Shaping a nanobody against an Eisenbergiella response regulator

The starting design is a nanobody that rests two loops, CDR2 and CDR3, against a response regulator from Eisenbergiella. All structures and binding effects here are computed rather than measured, so they may be mistaken.

Target sequence: MEVVIFYDKEAEWYKQCMSEPETDCRLYFRPWEKVYENEWLEEGGPSLAAVVVNGAAGMNCCHEIRKRSRGLPVLWVSDQEGFLAESRRIPVQEFWTQPVSCRLLKRIIQCMLAEYRKSRPSG

Starting nanobody: QVQLQESGGGLVQAGGSLRLSCATSTHTLSDYNMAWFRQAPGKEREFVAVLYNFLGLTDYANSVKNRFTISRDNAKNTVYLQMNSLKPEDTAVYYCAAHDRNRTLTKPSDFDNWGQGTQVTVSS

A model of the two together, with the target as the first chain:
Amino acid sequence: MEVVIFYDKEAEWYKQCMSEPETDCRLYFRPWEKVYENEWLEEGGPSLAAVVVNGAAGMNCCHEIRKRSRGLPVLWVSDQEGFLAESRRIPVQEFWTQPVSCRLLKRIIQCMLAEYRKSRPSG
Amino acid sequence: QVQLQESGGGLVQAGGSLRLSCATSTHTLSDYNMAWFRQAPGKEREFVAVLYNFLGLTDYANSVKNRFTISRDNAKNTVYLQMNSLKPEDTAVYYCAAHDRNRTLTKPSDFDNWGQGTQVTVSS
């Protein structure tokens, strides 16, 4: 399974402390602007997208993901609680606000991947 | 606004076990992130455990990891703290806390709903 993590400059430090949540899971970090490109969707695309992006850029990133994939689970970590209502309209599966530690982010992703397996038999 | 009530505290010998409960009649606790804090005499209120309202995600203070378990029974609208292998340094007033937003929740200032507390005393 593959997880793409879109990040802004404030969240780049996650690259240094994040480890794969499980042995068969690969983490791919991309600057959030890459959401508009096709690369992250190639070869079937990821199993989960995390958007760790502050402000309206994070909202725009989530909208672009949803525009391009109706079913991809999305985790959005923002600096602004005020985006909660918008997260439900997009929708994203999980909305969290900073601070979120590196260990907590890994555990949230791990839980979301486990839930995905229960609802999606292999195939 | 959430009327939290702790129970289950008491006197227990070192090495023993105790189960604390936190309940309310005013709200549905599964809509909240729930936590336990404790305060020993002369010390600041400290984080013990949190149960996020997301897929059973939990976290623990290092001092209680592998000895304490936070859990929830949605049918009883109750959150529990199972405390095993108790030590004299676990002696404190234990507080239940609630907050409805998802973020790192490990400080007293992160929570806006509190119970009155229940005393746990661990004798040596």

Numbering is sequential along each chain, and mutations are always in the binder. In CDR2, Tyr52, Phe54, Leu55 and Leu57 cover a largely hydrophobic target patch, formed by Trp96 on a strand and Leu104, Ile108, Cys111 and Met112 on a helix. Binder Asp59 forms salt bridges with that helix's Arg103 and Arg107. In CDR3, Asn102 and Thr104 make backbone hydrogen bonds with target Thr97 and Pro99.

What do Phe54→Asn, Leu57→Glu and Arg101→Met do to affinity? They reduce it sharply in the prediction, leaving no reliable pose. Phe54 and Leu57 both lie against target Trp96 and Cys111, where polar replacements are probably costly to bury, though changing Arg101 beside target Glu81 may also matter.

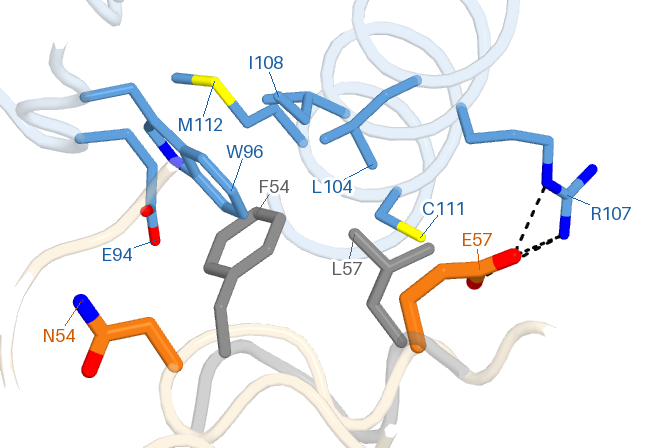
Leu57→Glu and Phe54→Asn, with old side chains gray, new ones orange and target residues, including Trp96 and Cys111, blue. Only one of the repeated predictions is pictured each time, with dashes for its possible hydrogen bonds; some don't hold up in repeat predictions, and the text doesn't count them.

Should we expect Leu57→Ile and Pro108→Glu to boost binding? Yes, a boost is predicted, and both carry forward. Ile57 keeps target Arg107 and Cys111 and trades Trp96 for Ile108, so its shape may suit the helix better. Binder position 108 has no steady contact before or after, but its contribution cannot be separated out.

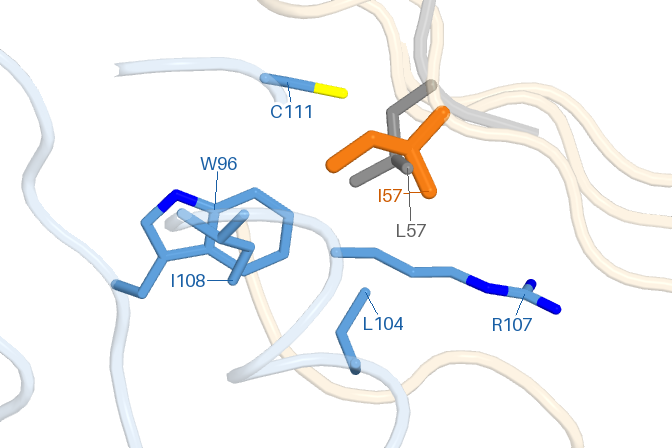
Leu57→Ile beside target Trp96, Arg107, Ile108 and Cys111.

What would you expect Tyr52→Trp and Arg103→Ser to do to binding, if anything? They are predicted to weaken it greatly, and the binder cannot be placed with confidence. Tyr52 sits against target Trp96 and Leu104, and binder Arg103 against target Pro99. Tryptophan may be too bulky, or serine too short.

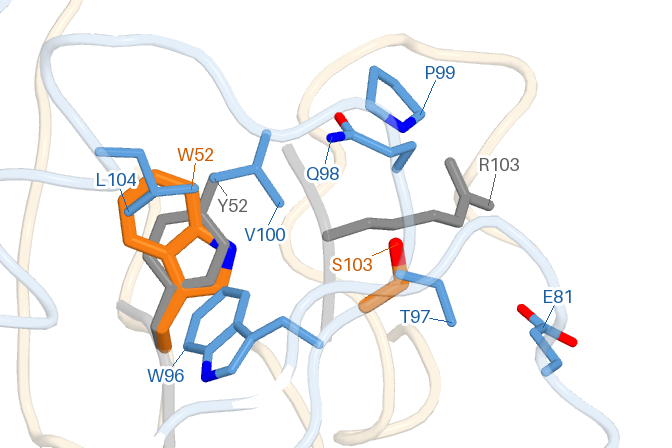
Arg103→Ser and Tyr52→Trp overlaid on the earlier pose, with target Trp96, Pro99 and Leu104.

How does predicted affinity change with Tyr52→Asn, Ile57→Asn and Thr104→Ser? It falls steeply, with no dependable pose. The asparagines remove hydrophobic surface facing target Trp96 and the helix, while serine lacks the methyl group of Thr104, which rests on target Pro99. Lost packing is a plausible cause.

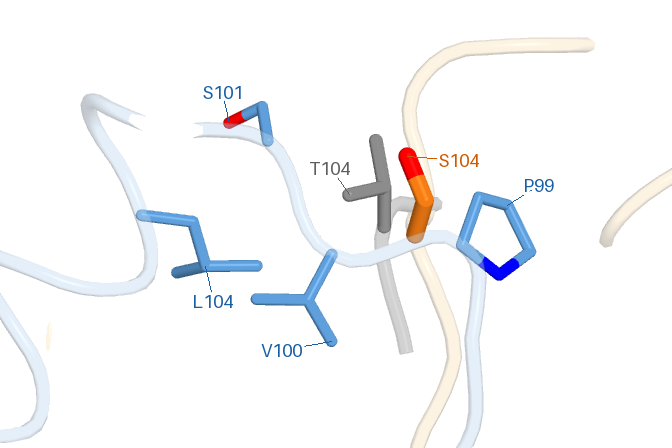
Thr104→Ser overlaid on the earlier pose, with target Pro99 and Ser101.

What about Tyr52→Ala, Phe54→Tyr and Asn102→Ser? They severely impair modelled binding, and the pose becomes uncertain. Tyr52 and Asn102 both touch target Trp96, which smaller residues may leave uncovered. Phe54 only grazes target Glu94 at this stage, so its part is unclear.

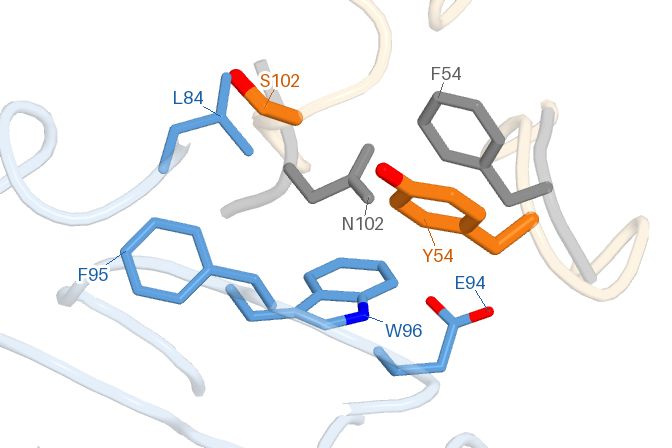
Asn102→Ser and Phe54→Tyr overlaid on the earlier pose, with target Glu94 and Trp96.

What do Arg103→Lys and Thr104→Glu do to predicted affinity? They raise it, and both join the best design so far. Glu104 keeps threonine's hydrogen bonding to the backbone of target Pro99 and Ser101, adds a bond to the Ser101 side chain and reaches target Leu104. A carboxylate is a good acceptor, which may suit this loop. Lys103 only brushes the target, where arginine leaned on Pro99.

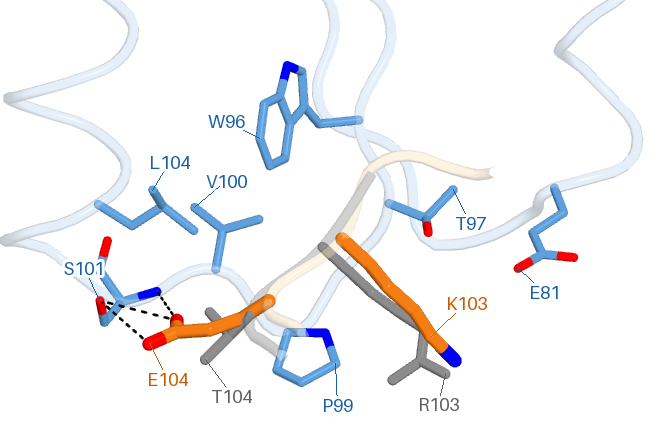
Thr104→Glu and Arg103→Lys near target Pro99, Ser101 and Leu104.

Are Leu55→Trp, Ile57→Trp and Glu104→Thr likely to boost binding? No, expect a large decline, with no trustworthy pose. Leu55 and Ile57 already fit against target Ile108 and Cys111, so two tryptophans may crowd the helix. Threonine also removes the carboxylate beside target Ser101.

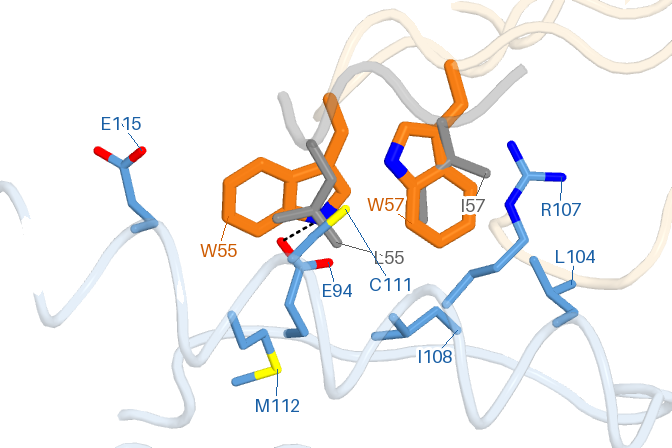
Leu55→Trp and Ile57→Trp near target Arg107, Ile108 and Cys111.

What might Leu55→Val, Asp59→Gln and Glu104→Phe do to binding? They weaken it greatly in the prediction, and no clear pose emerges. Valine shortens a side chain touching target Ile108 and Met112. The likelier costs are the Asp59 salt bridge to target Arg103 and the Glu104 hydrogen bonds to target Ser101.

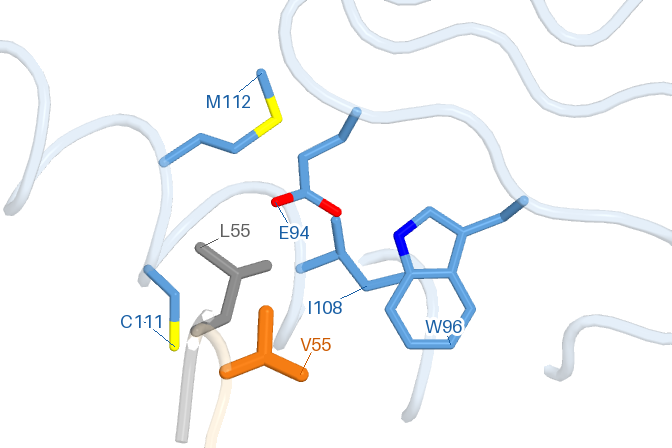
Leu55→Val near target Glu94, Ile108 and Met112.

Where does predicted affinity go with Ile57→Leu, Asp59→Phe and Asn102→Asp? It falls a long way. Leu57 loses target Ile108 and Cys111, and Phe59 lies along the helix but cannot form a salt bridge. Asp102 keeps the backbone bond to target Thr97 but brings negative charge near target Glu94, which probably repels it.

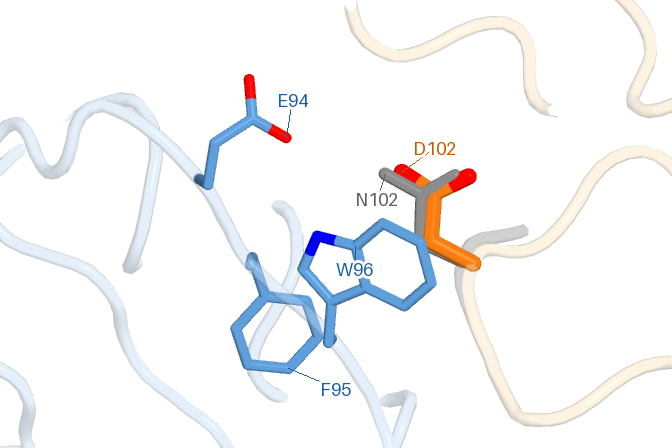
Asn102→Asp beside target Glu94, Phe95 and Trp96.

And Tyr52→Phe, Ile57→Glu and Arg101→Lys? They badly impair predicted binding, leaving the pose unresolved. Glutamate puts charge where isoleucine meets target Ile108 and Cys111, a likely mismatch. Removing the Tyr52 hydroxyl or disturbing the Arg101 salt bridge to target Glu81 could also contribute.

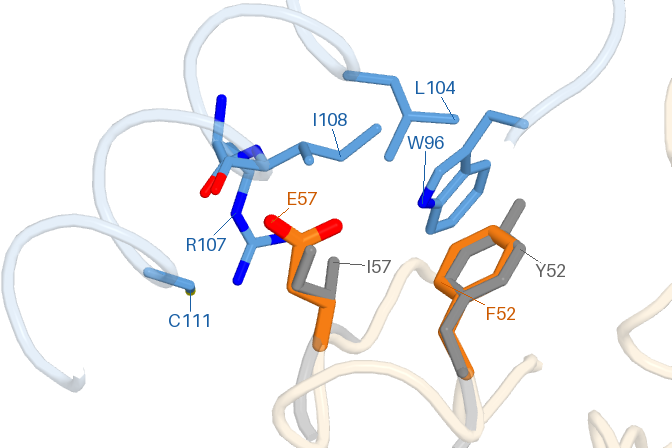
Ile57→Glu and Tyr52→Phe overlaid on the earlier pose, with target Trp96, Leu104 and Ile108.

What do Asp31→Asn, Leu55→Gly and Thr106→Leu do to computed affinity? They raise it, and all three are kept. Gly55 gives up leucine's packing against target Glu94, Ile108, Cys111 and Met112, while binder Phe54 gains target Glu94, Trp96 and Ile108. Glycine may make room for the neighbouring ring. Binder positions 31 and 106 have no steady contacts before or after.

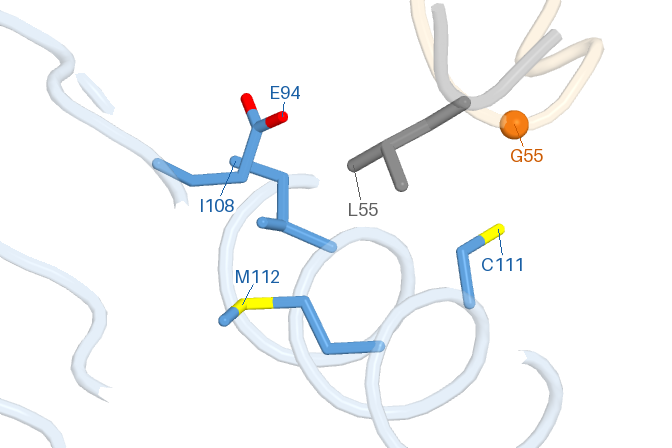
Leu55→Gly near target Glu94, Ile108, Cys111 and Met112.

Should Tyr52→Arg, Asn102→Trp and Glu104→Val boost binding? No, expect a steep decline, without a credible pose. The first two bring charge and bulk to positions touching target Trp96, which may disrupt the fit, and valine's side chain cannot hydrogen bond to target Ser101.

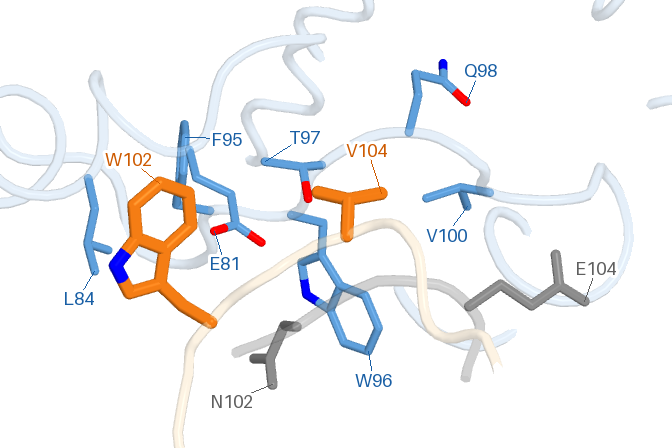
Glu104→Val and Asn102→Trp overlaid on the earlier pose, with target Trp96, Thr97 and Val100.

What would you expect from Tyr52→Arg, Phe54→Gln and Gly55→Asn? Predicted binding is much weaker, and the pose shifts. Arg52 keeps target Trp96 but loses Leu104, and Gln54 leaves the hydrophobic patch. Asn55 gains a hydrogen bond to target Glu94, apparently too little compensation, as the Asp59 salt bridge and the Glu104 backbone bond to target Pro99 also vanish.

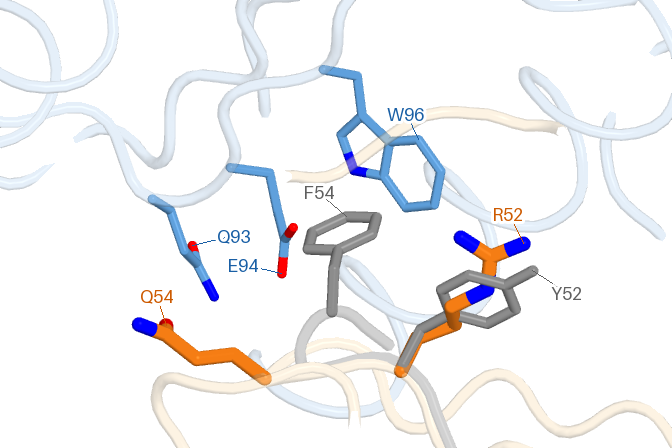
Phe54→Gln and Tyr52→Arg near target Gln93, Glu94 and Trp96, with the old binder overlaid on the new pose.

How does predicted affinity respond to Asn53→Ser and Lys107→Gly? It drops sharply, and the binder's placement is uncertain. Neither original residue steadily touches the target, so contacts do not explain this round.

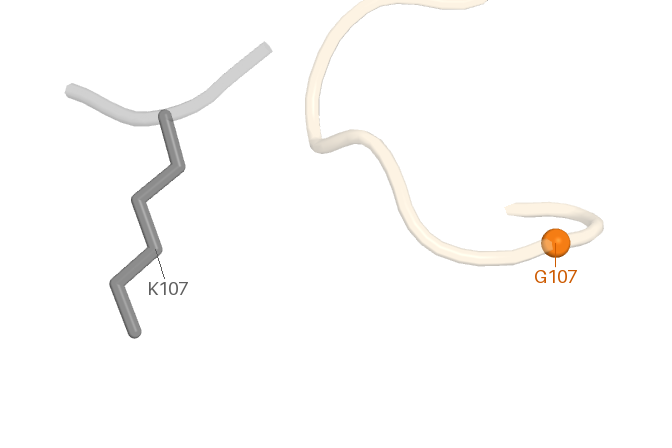
Lys107→Gly overlaid on the earlier pose, with no target residue close enough to draw.

How about Phe54→Val, Ile57→Val and Thr58→Met? They greatly impair modelled binding. Val54 loses target Ile108, Cys111 and Met112, Val57 keeps only target Cys111, and Met58 loses the backbone hydrogen bond to target Arg107. The valines seem too short to cover the helix.

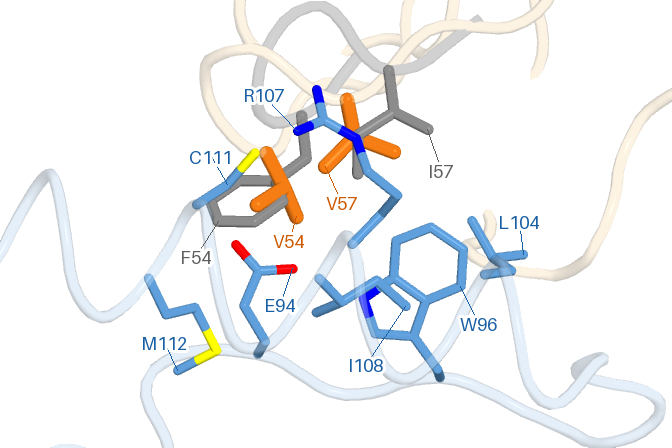
Phe54→Val and Ile57→Val near target Trp96, Ile108, Cys111 and Met112.

What do His99→Ile, Lys107→Gly and Phe111→Val do to predicted affinity? They raise it, and all enter the best design so far. None of these positions steadily touches the target before or after, so they may act by reshaping CDR3. Binder Arg101 switches its salt bridge from target Glu81 to Glu94, and Ile57 gains target Leu104, although Phe54 loses target Trp96 and binder Asp100 nears the like-charged target Glu81. Lys107→Gly, earlier part of a loss, is tolerated in this company.

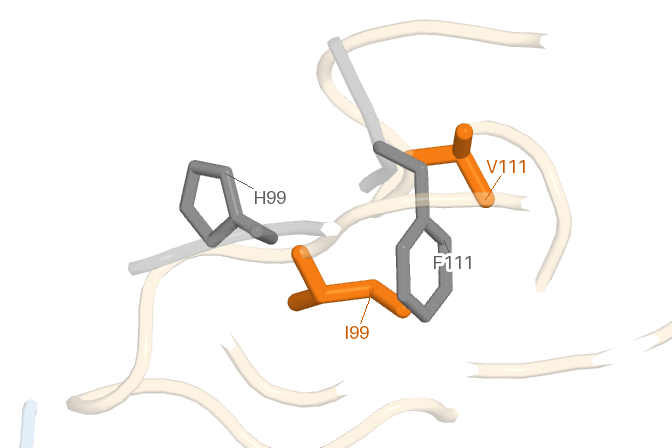
His99→Ile and Phe111→Val, with no target residue close enough to draw.

Can we expect a boost from Lys103→Arg and Glu104→Thr? No, a large decline is predicted, with no reliable pose. Lys103 now forms a salt bridge with target Glu81, and Glu104 bonds to target Ser101. Arginine and threonine supported a pose in the starting design, so the altered loop may depend more on the newer pair.

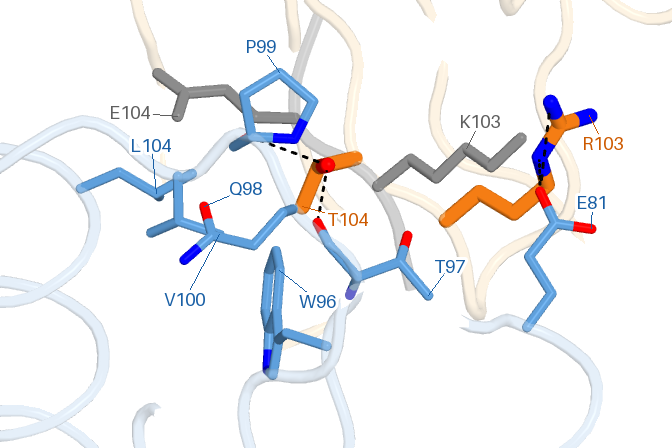
Glu104→Thr and Lys103→Arg near target Glu81, Pro99 and Leu104.

What, if anything, might Phe54→Val, Thr58→Arg and Arg101→Tyr do to binding? They are predicted to weaken it. Val54 gains target Trp96 but loses Cys111 and Met112, and Tyr101 gives up the salt bridge to target Glu94. Arg58 preserves the backbone bond to target Arg107, and binder Asp59 gains a salt bridge there, perhaps softening the loss.

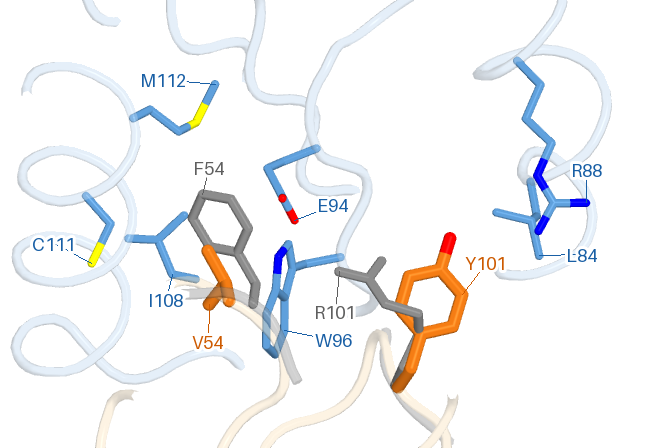
Phe54→Val and Arg101→Tyr near target Leu84, Glu94, Trp96 and Ile108.

The best design overall comes from the round introducing His99→Ile, Lys107→Gly and Phe111→Val. It also carries Asp31→Asn, Leu55→Gly, Leu57→Ile, Arg103→Lys, Thr104→Glu, Thr106→Leu and Pro108→Glu. It is predicted to be far better than the start, with a confidently modelled interface.

Final nanobody: QVQLQESGGGLVQAGGSLRLSCATSTHTLSNYNMAWFRQAPGKEREFVAVLYNFGGITDYANSVKNRFTISRDNAKNTVYLQMNSLKPEDTAVYYCAAIDRNKELLGESDVDNWGQGTQVTVSS

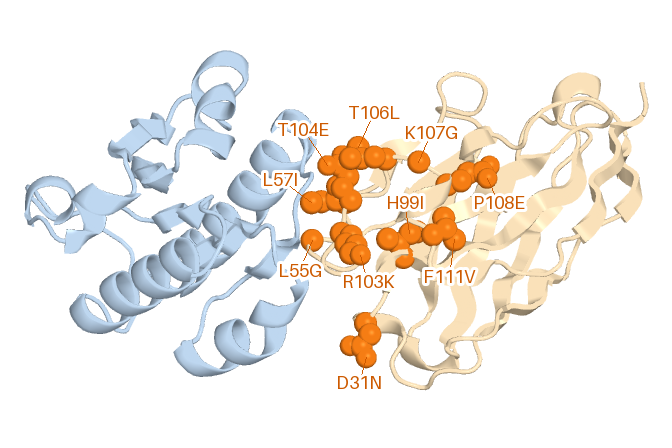
The final complex, with the target pale blue, the binder pale orange and side chains that differ from the start as orange spheres.

Because mutations come in groups, the lessons for single positions are inferences. In CDR2, the predictions favor hydrophobic cover for target Trp96 and the adjoining helix: tyrosine at 52, phenylalanine at 54 and isoleucine at 57, with glycine leaving room at 55. At the edge, the binder's backbone at 58 bonds to target Arg107, and its acidic Asp59 pairs with target Arg103.

In CDR3, they favor polar partners: positive Arg101 and Lys103 for target Glu94 and Glu81, neutral Asn102 along the strand at target Phe95 and Thr97, and Glu104 for target Ser101, with Leu106 resting on target Pro99. They disfavor combinations that replace Tyr52, shrink Phe54, put polar or very bulky residues at 57, remove the acids at 59 or 104, or bring negative charge near target Glu94.